The target is a HicB family protein from Desulfovibrionaceae: MKYMALLNKEKHGFGVSFPDFPDCTTFGADEEEAVDMAHEALAMFVELQLESGMDLPEPMSKQDVLDLPGTGDKKIFGVEVSDDGTDFEAVELTLHRYLLERIEQYADKYGVAPADFLAVAAREAMRKDVFKE

The starting binder is a nanobody, numbered sequentially rather than by an antibody scheme: QVQLVESGGGLVQAGGSLRLSCAASGYISSSYRLGWFRQAPGKEREGVAAMHESYGITLYADSVKGRFTISRDKGKNTVYLQMDSLKPEDTATYYCAAWRRIGRTELEWHWGQGTQVTVSS

Backbone model:
Amino acid sequence: MKYMALLNKEKHGFGVSFPDFPDCTTFGADEEEAVDMAHEALAMFVELQLESGMDLPEPMSKQDVLDLPGTGDKKIFGVEVSDDGTDFEAVELTLHRYLLERIEQYADKYGVAPADFLAVAAREAMRKDVFKE
Amino acid sequence: QVQLVESGGGLVQAGGSLRLSCAASGYISSSYRLGWFRQAPGKEREGVAAMHESYGITLYADSVKGRFTISRDKGKNTVYLQMDSLKPEDTATYYCAAWRRIGRTELEWHWGQGTQVTVSS
């Protein structure tokens, strides 16, 4: 399924909203990050909605979105999501046991799963471009 | 193990309000999804409200948007469903659930016993 997203330039980056999912919003420091965050945010919303047995909204067409008030200064782009709840991939990682223990302890300290911690850490590392010289 | 116990159901007139509570025992990390489901006689169970605390997501079925509010009190390990402007079609057994992903397509579910909500016209 494909839902339209609205990209809005803001003082410190770009905001993203979804007309079909009013409560689904995200933000990126630049346009590329904002688009990446849009895909992730919508995937998480769609997953929770499908897990909860709730119907997904019928996607608005690009024309329907253009007819909404306040869209004239925003970019419109499509975001693909799976409607069968399989947007997630399981991966097997091999980490040094001491690093894994530290990850697990840190995640548990804040009440999150290790996978959720790793996702946050990866997004932060990419945002900071930690391998840039 | 996680155990969930609902309370706060009852009989109420249309337009009235109820607050359902779901007391949890056992460890519930913020990676759990938490939600309320309902089932009327002769119908399939349907999702009413859900939340994913790690991502700050809250969802509602279209039939209850603007009328129902899900929330959590971490200090009391309790999930709430505030139900306002109740309608006769809201009559159902309401269930609290906590679930998490344990594989690519596998979910681990914990359910409460259910509490009856009856809305009279």

The site is mostly helical. The binder's CDR2 covers the target's nonpolar Met44, Phe45 and Leu48, and binder Arg33 and Arg101 form salt bridges with the target's Glu47 and Glu51. In CDR1, Tyr27 and Ser30 hydrogen-bond to the target's Asp108 and Gly111, respectively. All structures and binding outcomes here are computed, and none has been tested experimentally.

Ser29→Asp/Arg33→Lys/Ile57→Leu is predicted to bind more tightly and becomes the working design. Lys33 keeps both salt bridges and packs against the target's Glu47, Leu48 and Glu51. Asp29 settles against the target's Ala113, while neighboring Ser30 gains hydrogen bonds to that residue's backbone and to Asp116. In CDR2, Leu57 gives up the Leu48 contact. Firmer CDR1 anchoring may explain the gain, though no change is isolated.

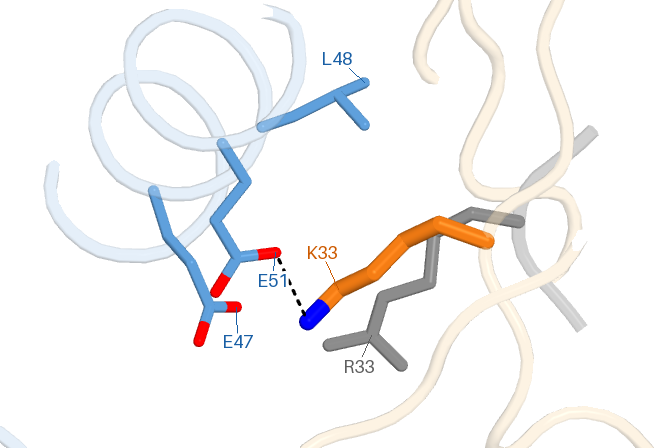
Arg33→Lys beside the target's Glu47, Leu48 and Glu51, with the old side chain gray, the new one orange and target residues blue. Each close-up shows one of several predicted models, with close polar atoms joined by dashes; the discussion ignores those that don't recur across predictions.

With Lys33→Ile/Tyr55→Val, predicted affinity falls. Isoleucine still touches the target's Leu48 but has no charge to offer Glu47 and Glu51, a likely cost. Val55 in CDR2 stays on the target's Met44, while binder Ser30 loses its backbone bond to Gly111.

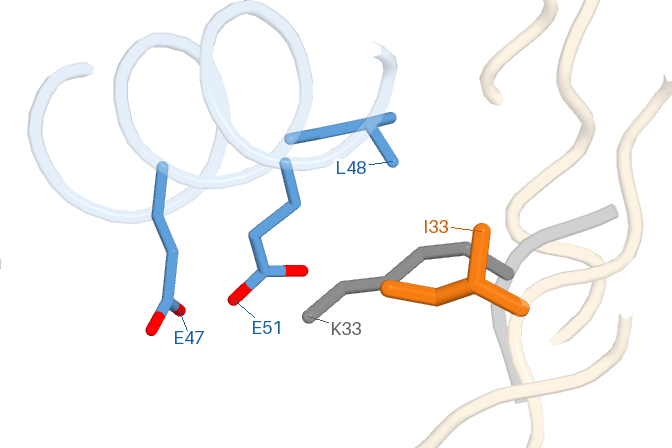
Lys33→Ile with the target's Glu47, Leu48 and Glu51.

Met51→Gly/Ser54→Asn/Trp99→Tyr is predicted to diminish binding sharply. In CDR3, Trp99 packs on the target's Leu48 and hydrogen-bonds to Glu51; the smaller tyrosine loses both interactions and bonds to the target's Ser52 instead. Asn54 picks up the target's Val112. Binder Met51 only grazes the target, but glycine there could loosen CDR2.

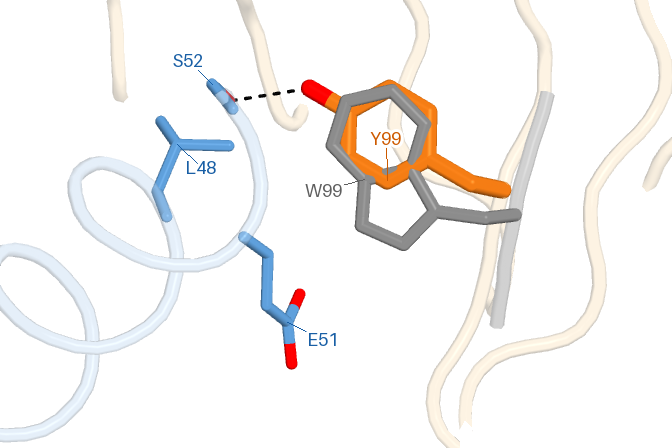
Trp99→Tyr with the target's Leu48, Glu51 and Ser52.

Asp29→Thr/Ser30→Ala/Ser54→Arg is predicted to bind more weakly. Ala30 lacks a hydroxyl and keeps none of serine's bonds to the target's Gly111, Ala113 and Asp116. Thr29 bonds to the Gly111 backbone, apparently too little compensation, and Arg54 only brushes the target's Val120.

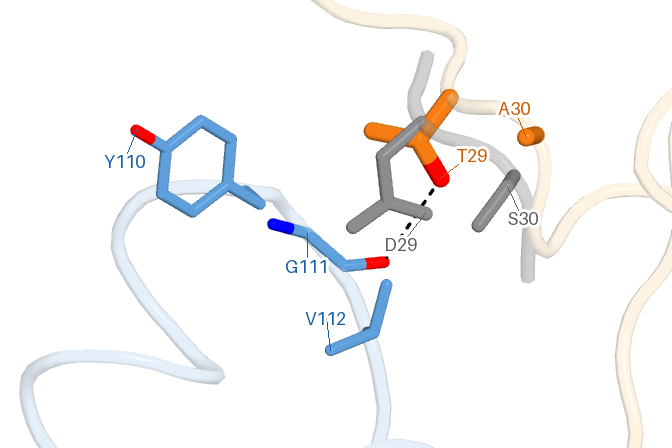
Ser30→Ala and Asp29→Thr near the target's Tyr110, Gly111 and Val112, with the old binder laid onto the new pose.

Ser31→Thr/Arg104→Val is predicted to destabilize the complex. Thr31 packs on the target's Asp116, but binder Ser30 loses its bonds to Ala113 and Asp116, and Asp29 leaves Ala113. The added methyl may crowd this part of CDR1. In CDR3, Val104 gives up arginine's contact with the target's Thr86.

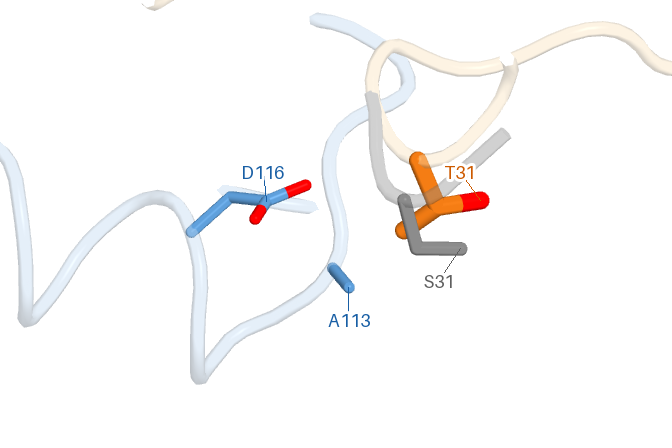
Ser31→Thr beside the target's Ala113 and Asp116.

For Lys33→Tyr/Tyr55→Leu, predicted affinity falls steeply. The modelled placement is too uncertain to read contacts from. Replacing the lysine that pairs with the target's Glu47 and Glu51 with a bulky neutral ring is a plausible cause, though the smaller side chain at 55 may contribute.

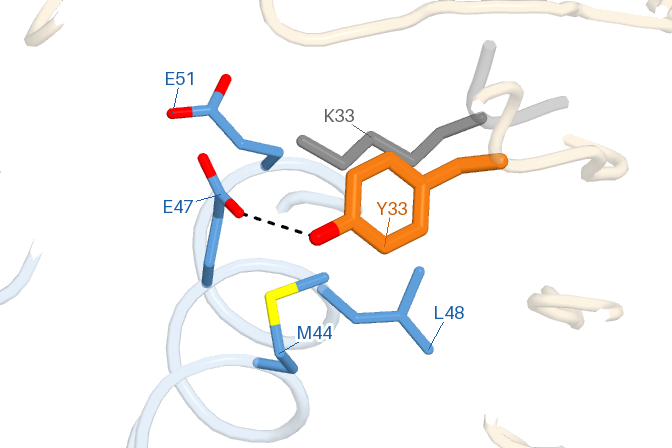
Lys33→Tyr with the target's Met44, Glu47, Leu48 and Glu51.

His52→Glu/Leu57→Ile is predicted to boost binding, and both changes enter the working design. Whereas histidine only skims the target's Leu48, Glu52 packs on Met44, presumably through its methylene groups. Ile57 regains Leu48, and binder Tyr55 extends onto the target's Met37 and Ala41. CDR2 now covers more of the helix, which may account for the gain.

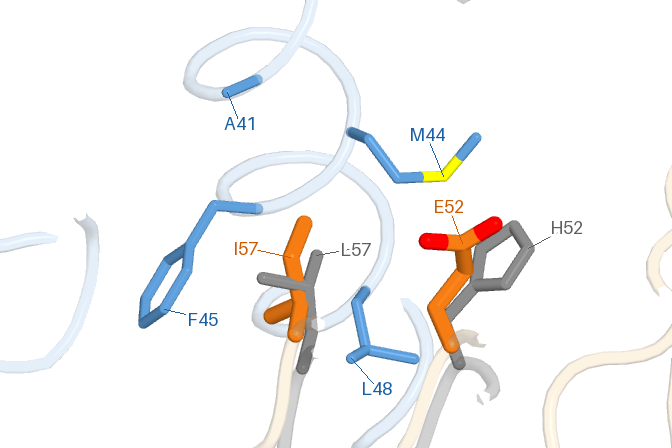
Leu57→Ile and His52→Glu against the target's Ala41, Met44, Phe45 and Leu48.

Ser54→Lys/Leu59→Asn leaves predicted affinity about the same and is not carried forward. Lys54 replaces a hydrogen bond to the target's Asp116 with a salt bridge. Asn59, also in CDR2, loses the target's Phe45 but hydrogen-bonds to its Gln49 and Ser52. Polar gains may offset the lost nonpolar packing.

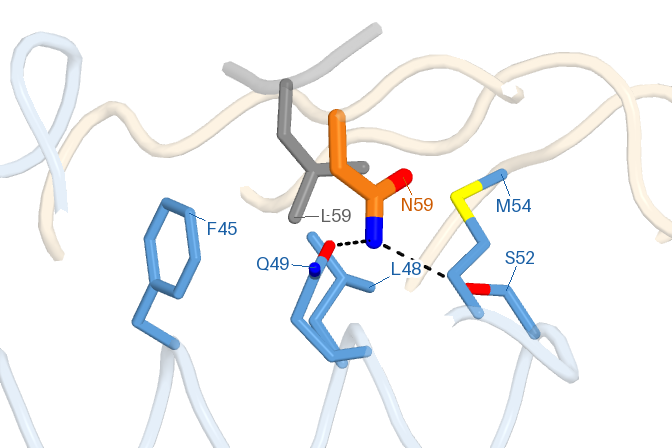
Leu59→Asn with the target's Phe45, Leu48, Gln49, Ser52 and Met54.

Ile57→Leu/Arg104→Ser is predicted to stabilize the complex and becomes the working design. Leu57 trades the target's Leu48 for Cys24 and Ala41 while keeping Met44 and Phe45. It did not reach that pair earlier, so its fit seems to depend on its neighbors. Ser104 makes no lasting contact, where arginine had only a glancing one. Binder Tyr27 gains packing on Asp108, and Arg101 loses its salt bridge to Glu51.

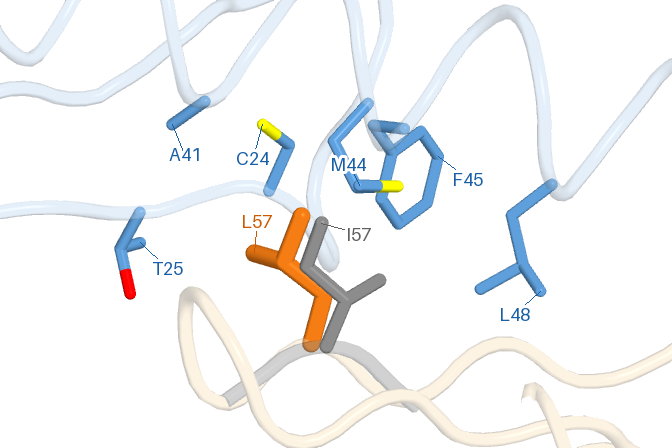
Ile57→Leu among the target's Cys24, Thr25, Ala41, Met44, Phe45 and Leu48.

Ser30→Arg/Met51→Trp is predicted to bind far more weakly. Arg30 rests on the target's Gly111 and Val112 without any of serine's hydrogen bonds, and binder Tyr27 and Asp29 lose Asp108 and Ala113, respectively. Arginine is probably too long for this spot. Trp51 finds no steady partner on the target.

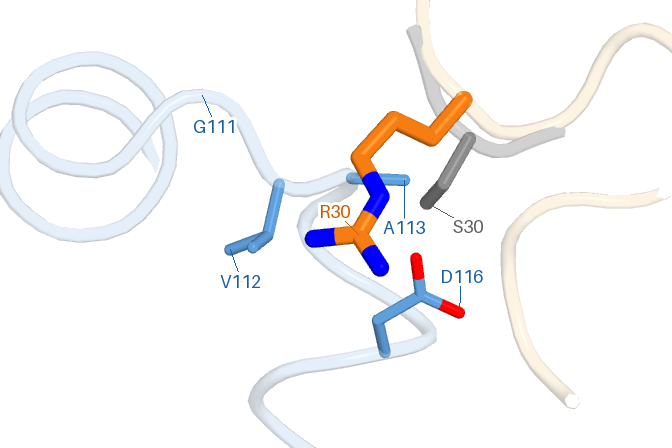
Ser30→Arg beside the target's Gly111, Val112, Ala113 and Asp116.

With Asp29→Ser/Glu52→Ser/Tyr55→Phe, predicted affinity drops markedly. Ser29 leaves the target's Val112 and Ala113, and binder Ser52 no longer packs on Met44. Phe55 keeps tyrosine's packing but lacks the hydroxyl that bonds to the target's Glu40. The pose shifts, and CDR1 loses Asp108 and its backbone bond to Gly111, so the cost cannot be assigned to one change.

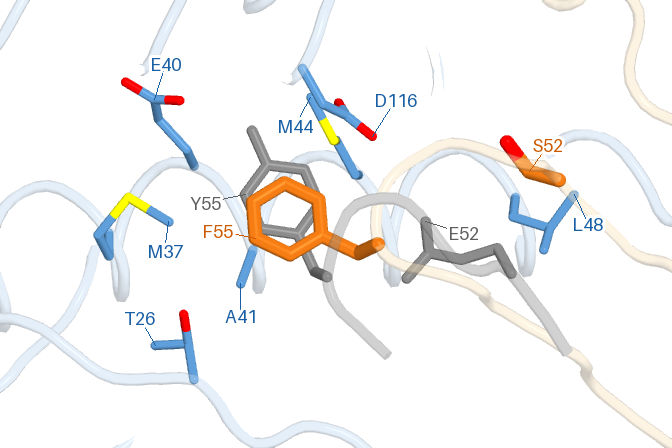
Tyr55→Phe and Glu52→Ser with the target's Thr26, Met37, Glu40, Ala41, Met44, Leu48 and Asp116.

Ser30→Arg/Ser54→Ala is predicted to destabilize the complex severely. Both serines' hydrogen bonds to the target's Asp116 disappear, as do Ser30's bonds to Gly111 and Ala113. Arg30 instead forms a salt bridge with the target's Glu124, close to the like charge of Arg127. Binder Tyr27 moves from Asp108 to Tyr110, again suggesting that arginine displaces CDR1.

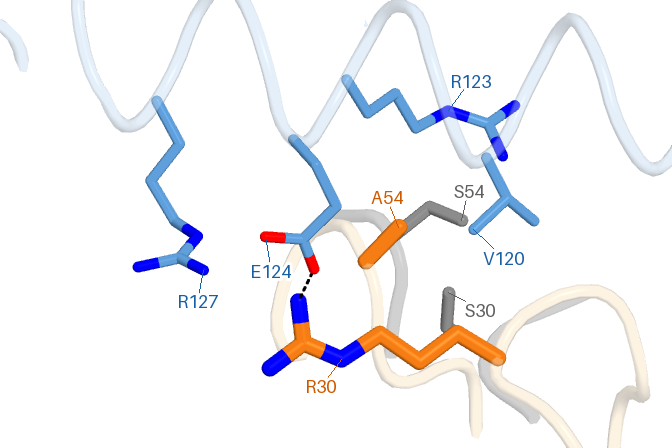
Ser30→Arg and Ser54→Ala near the target's Val120, Arg123, Glu124 and Arg127, with the old binder laid onto the new pose.

Glu52→Asn/Leu57→Ile is predicted to diminish binding greatly. The shorter Asn52 touches the target's Leu48 instead of Met44, Ile57 gives up Cys24 and Ala41 for Leu48, and binder Tyr55 loses Met37. Isoleucine was part of an earlier gain alongside Glu52, so losing the glutamate may matter more, although this variant cannot separate them.

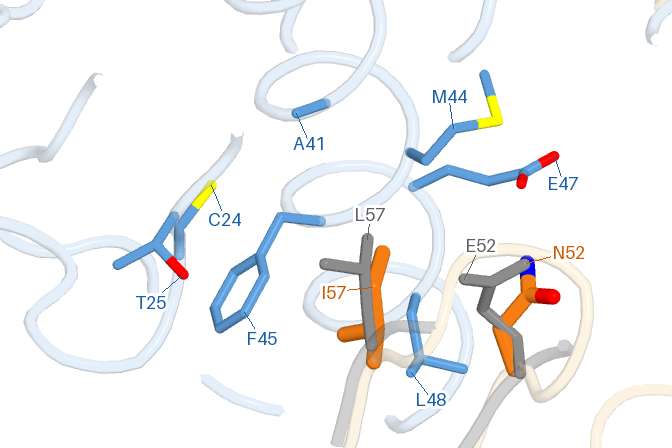
Leu57→Ile and Glu52→Asn with the target's Cys24, Thr25, Ala41, Met44, Phe45, Glu47 and Leu48.

Asp29→Ser/Glu106→Leu is predicted to bind much more weakly. Ser29 loses the target's Val112 and Ala113 and barely reaches Gly111. Binder Tyr27 leaves Asp108, and Ser30 loses its backbone bond. Position 106 in CDR3 has no steady target contact before or after, which points to Asp29 supporting CDR1, though an indirect effect of Leu106 remains possible.

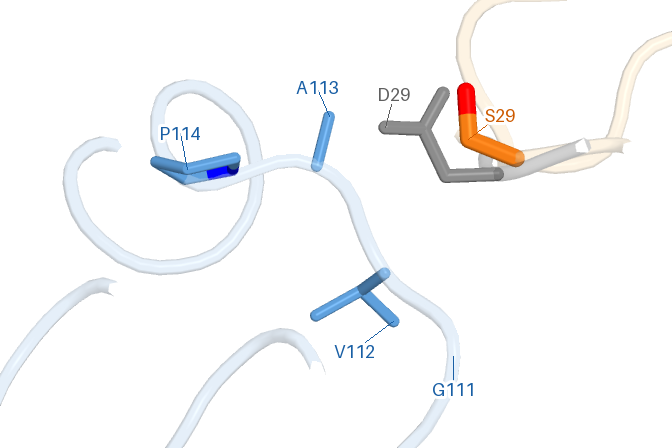
Asp29→Ser beside the target's Gly111, Val112, Ala113 and Pro114.

Under Tyr27→Gly/Tyr55→Ala, predicted affinity falls a long way. Gly27 loses the target's Asp108, and Ala55 keeps only Met44, giving up Met37, Glu40 and Ala41. Binder Glu52 slips off Met44 and sits near the target's like-charged Glu47. The missing rings probably cost both their own contacts and support for their neighbors.

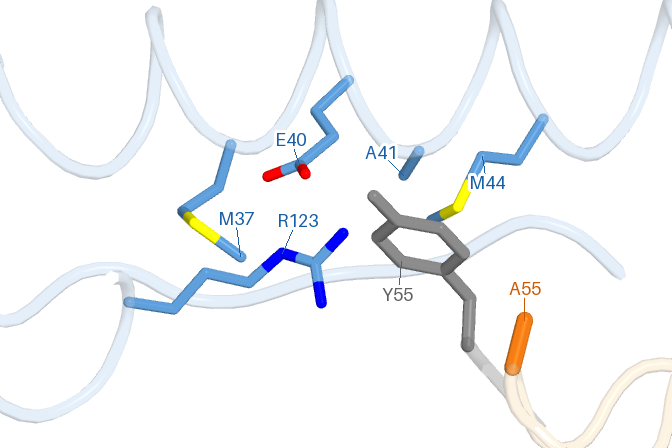
Tyr55→Ala with the target's Met37, Glu40, Ala41, Met44 and Arg123.

The best design overall carries Ser29→Asp/Arg33→Lys/His52→Glu/Ile57→Leu/Arg104→Ser. It has a confidently modelled interface and is predicted to bind far more tightly than the start: QVQLVESGGGLVQAGGSLRLSCAASGYIDSSYKLGWFRQAPGKEREGVAAMEESYGLTLYADSVKGRFTISRDKGKNTVYLQMDSLKPEDTATYYCAAWRRIGSTELEWHWGQGTQVTVSS

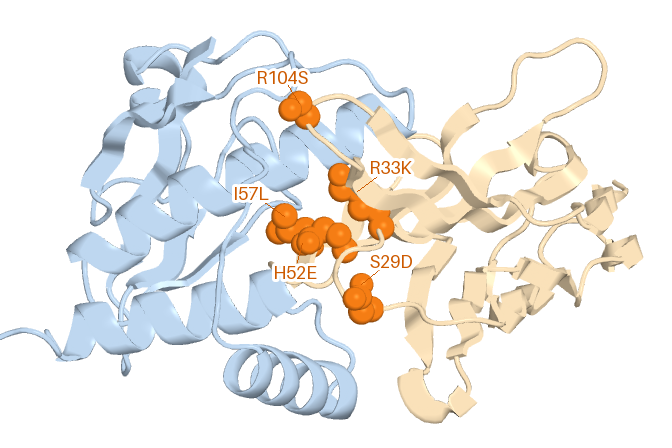
The whole final complex, with the target pale blue, the binder pale orange and side chains that differ from the start as orange spheres.

The predictions favor a binder that holds both the target's Met44 helix and its Asp108–Asp116 stretch. On that stretch, they favor Tyr27 against Asp108, Asp29 against Val112 and Ala113, and a small hydrogen-bonding serine at 30. On the helix, they favor a positive side chain at 33 facing Glu47 and Glu51, supported by Arg101, with Trp99 spanning Leu48 and Glu51. CDR2 does best with Glu52 on Met44, a tyrosine at 55 that packs and bonds to Glu40, and a branched aliphatic at 57, finally leucine, against Phae45's nonpolar patch. Binder positions 54 and 59 tolerate lysine and asparagine together, and 104 appears to need no target contact.

Because every variant combines changes, these preferences are inferences. The predictions argue against arginine or alanine at 30, extra bulk at 31, neutral residues at 33, shorter side chains at 29 and 52, and removing the tyrosine rings at 27 and 55.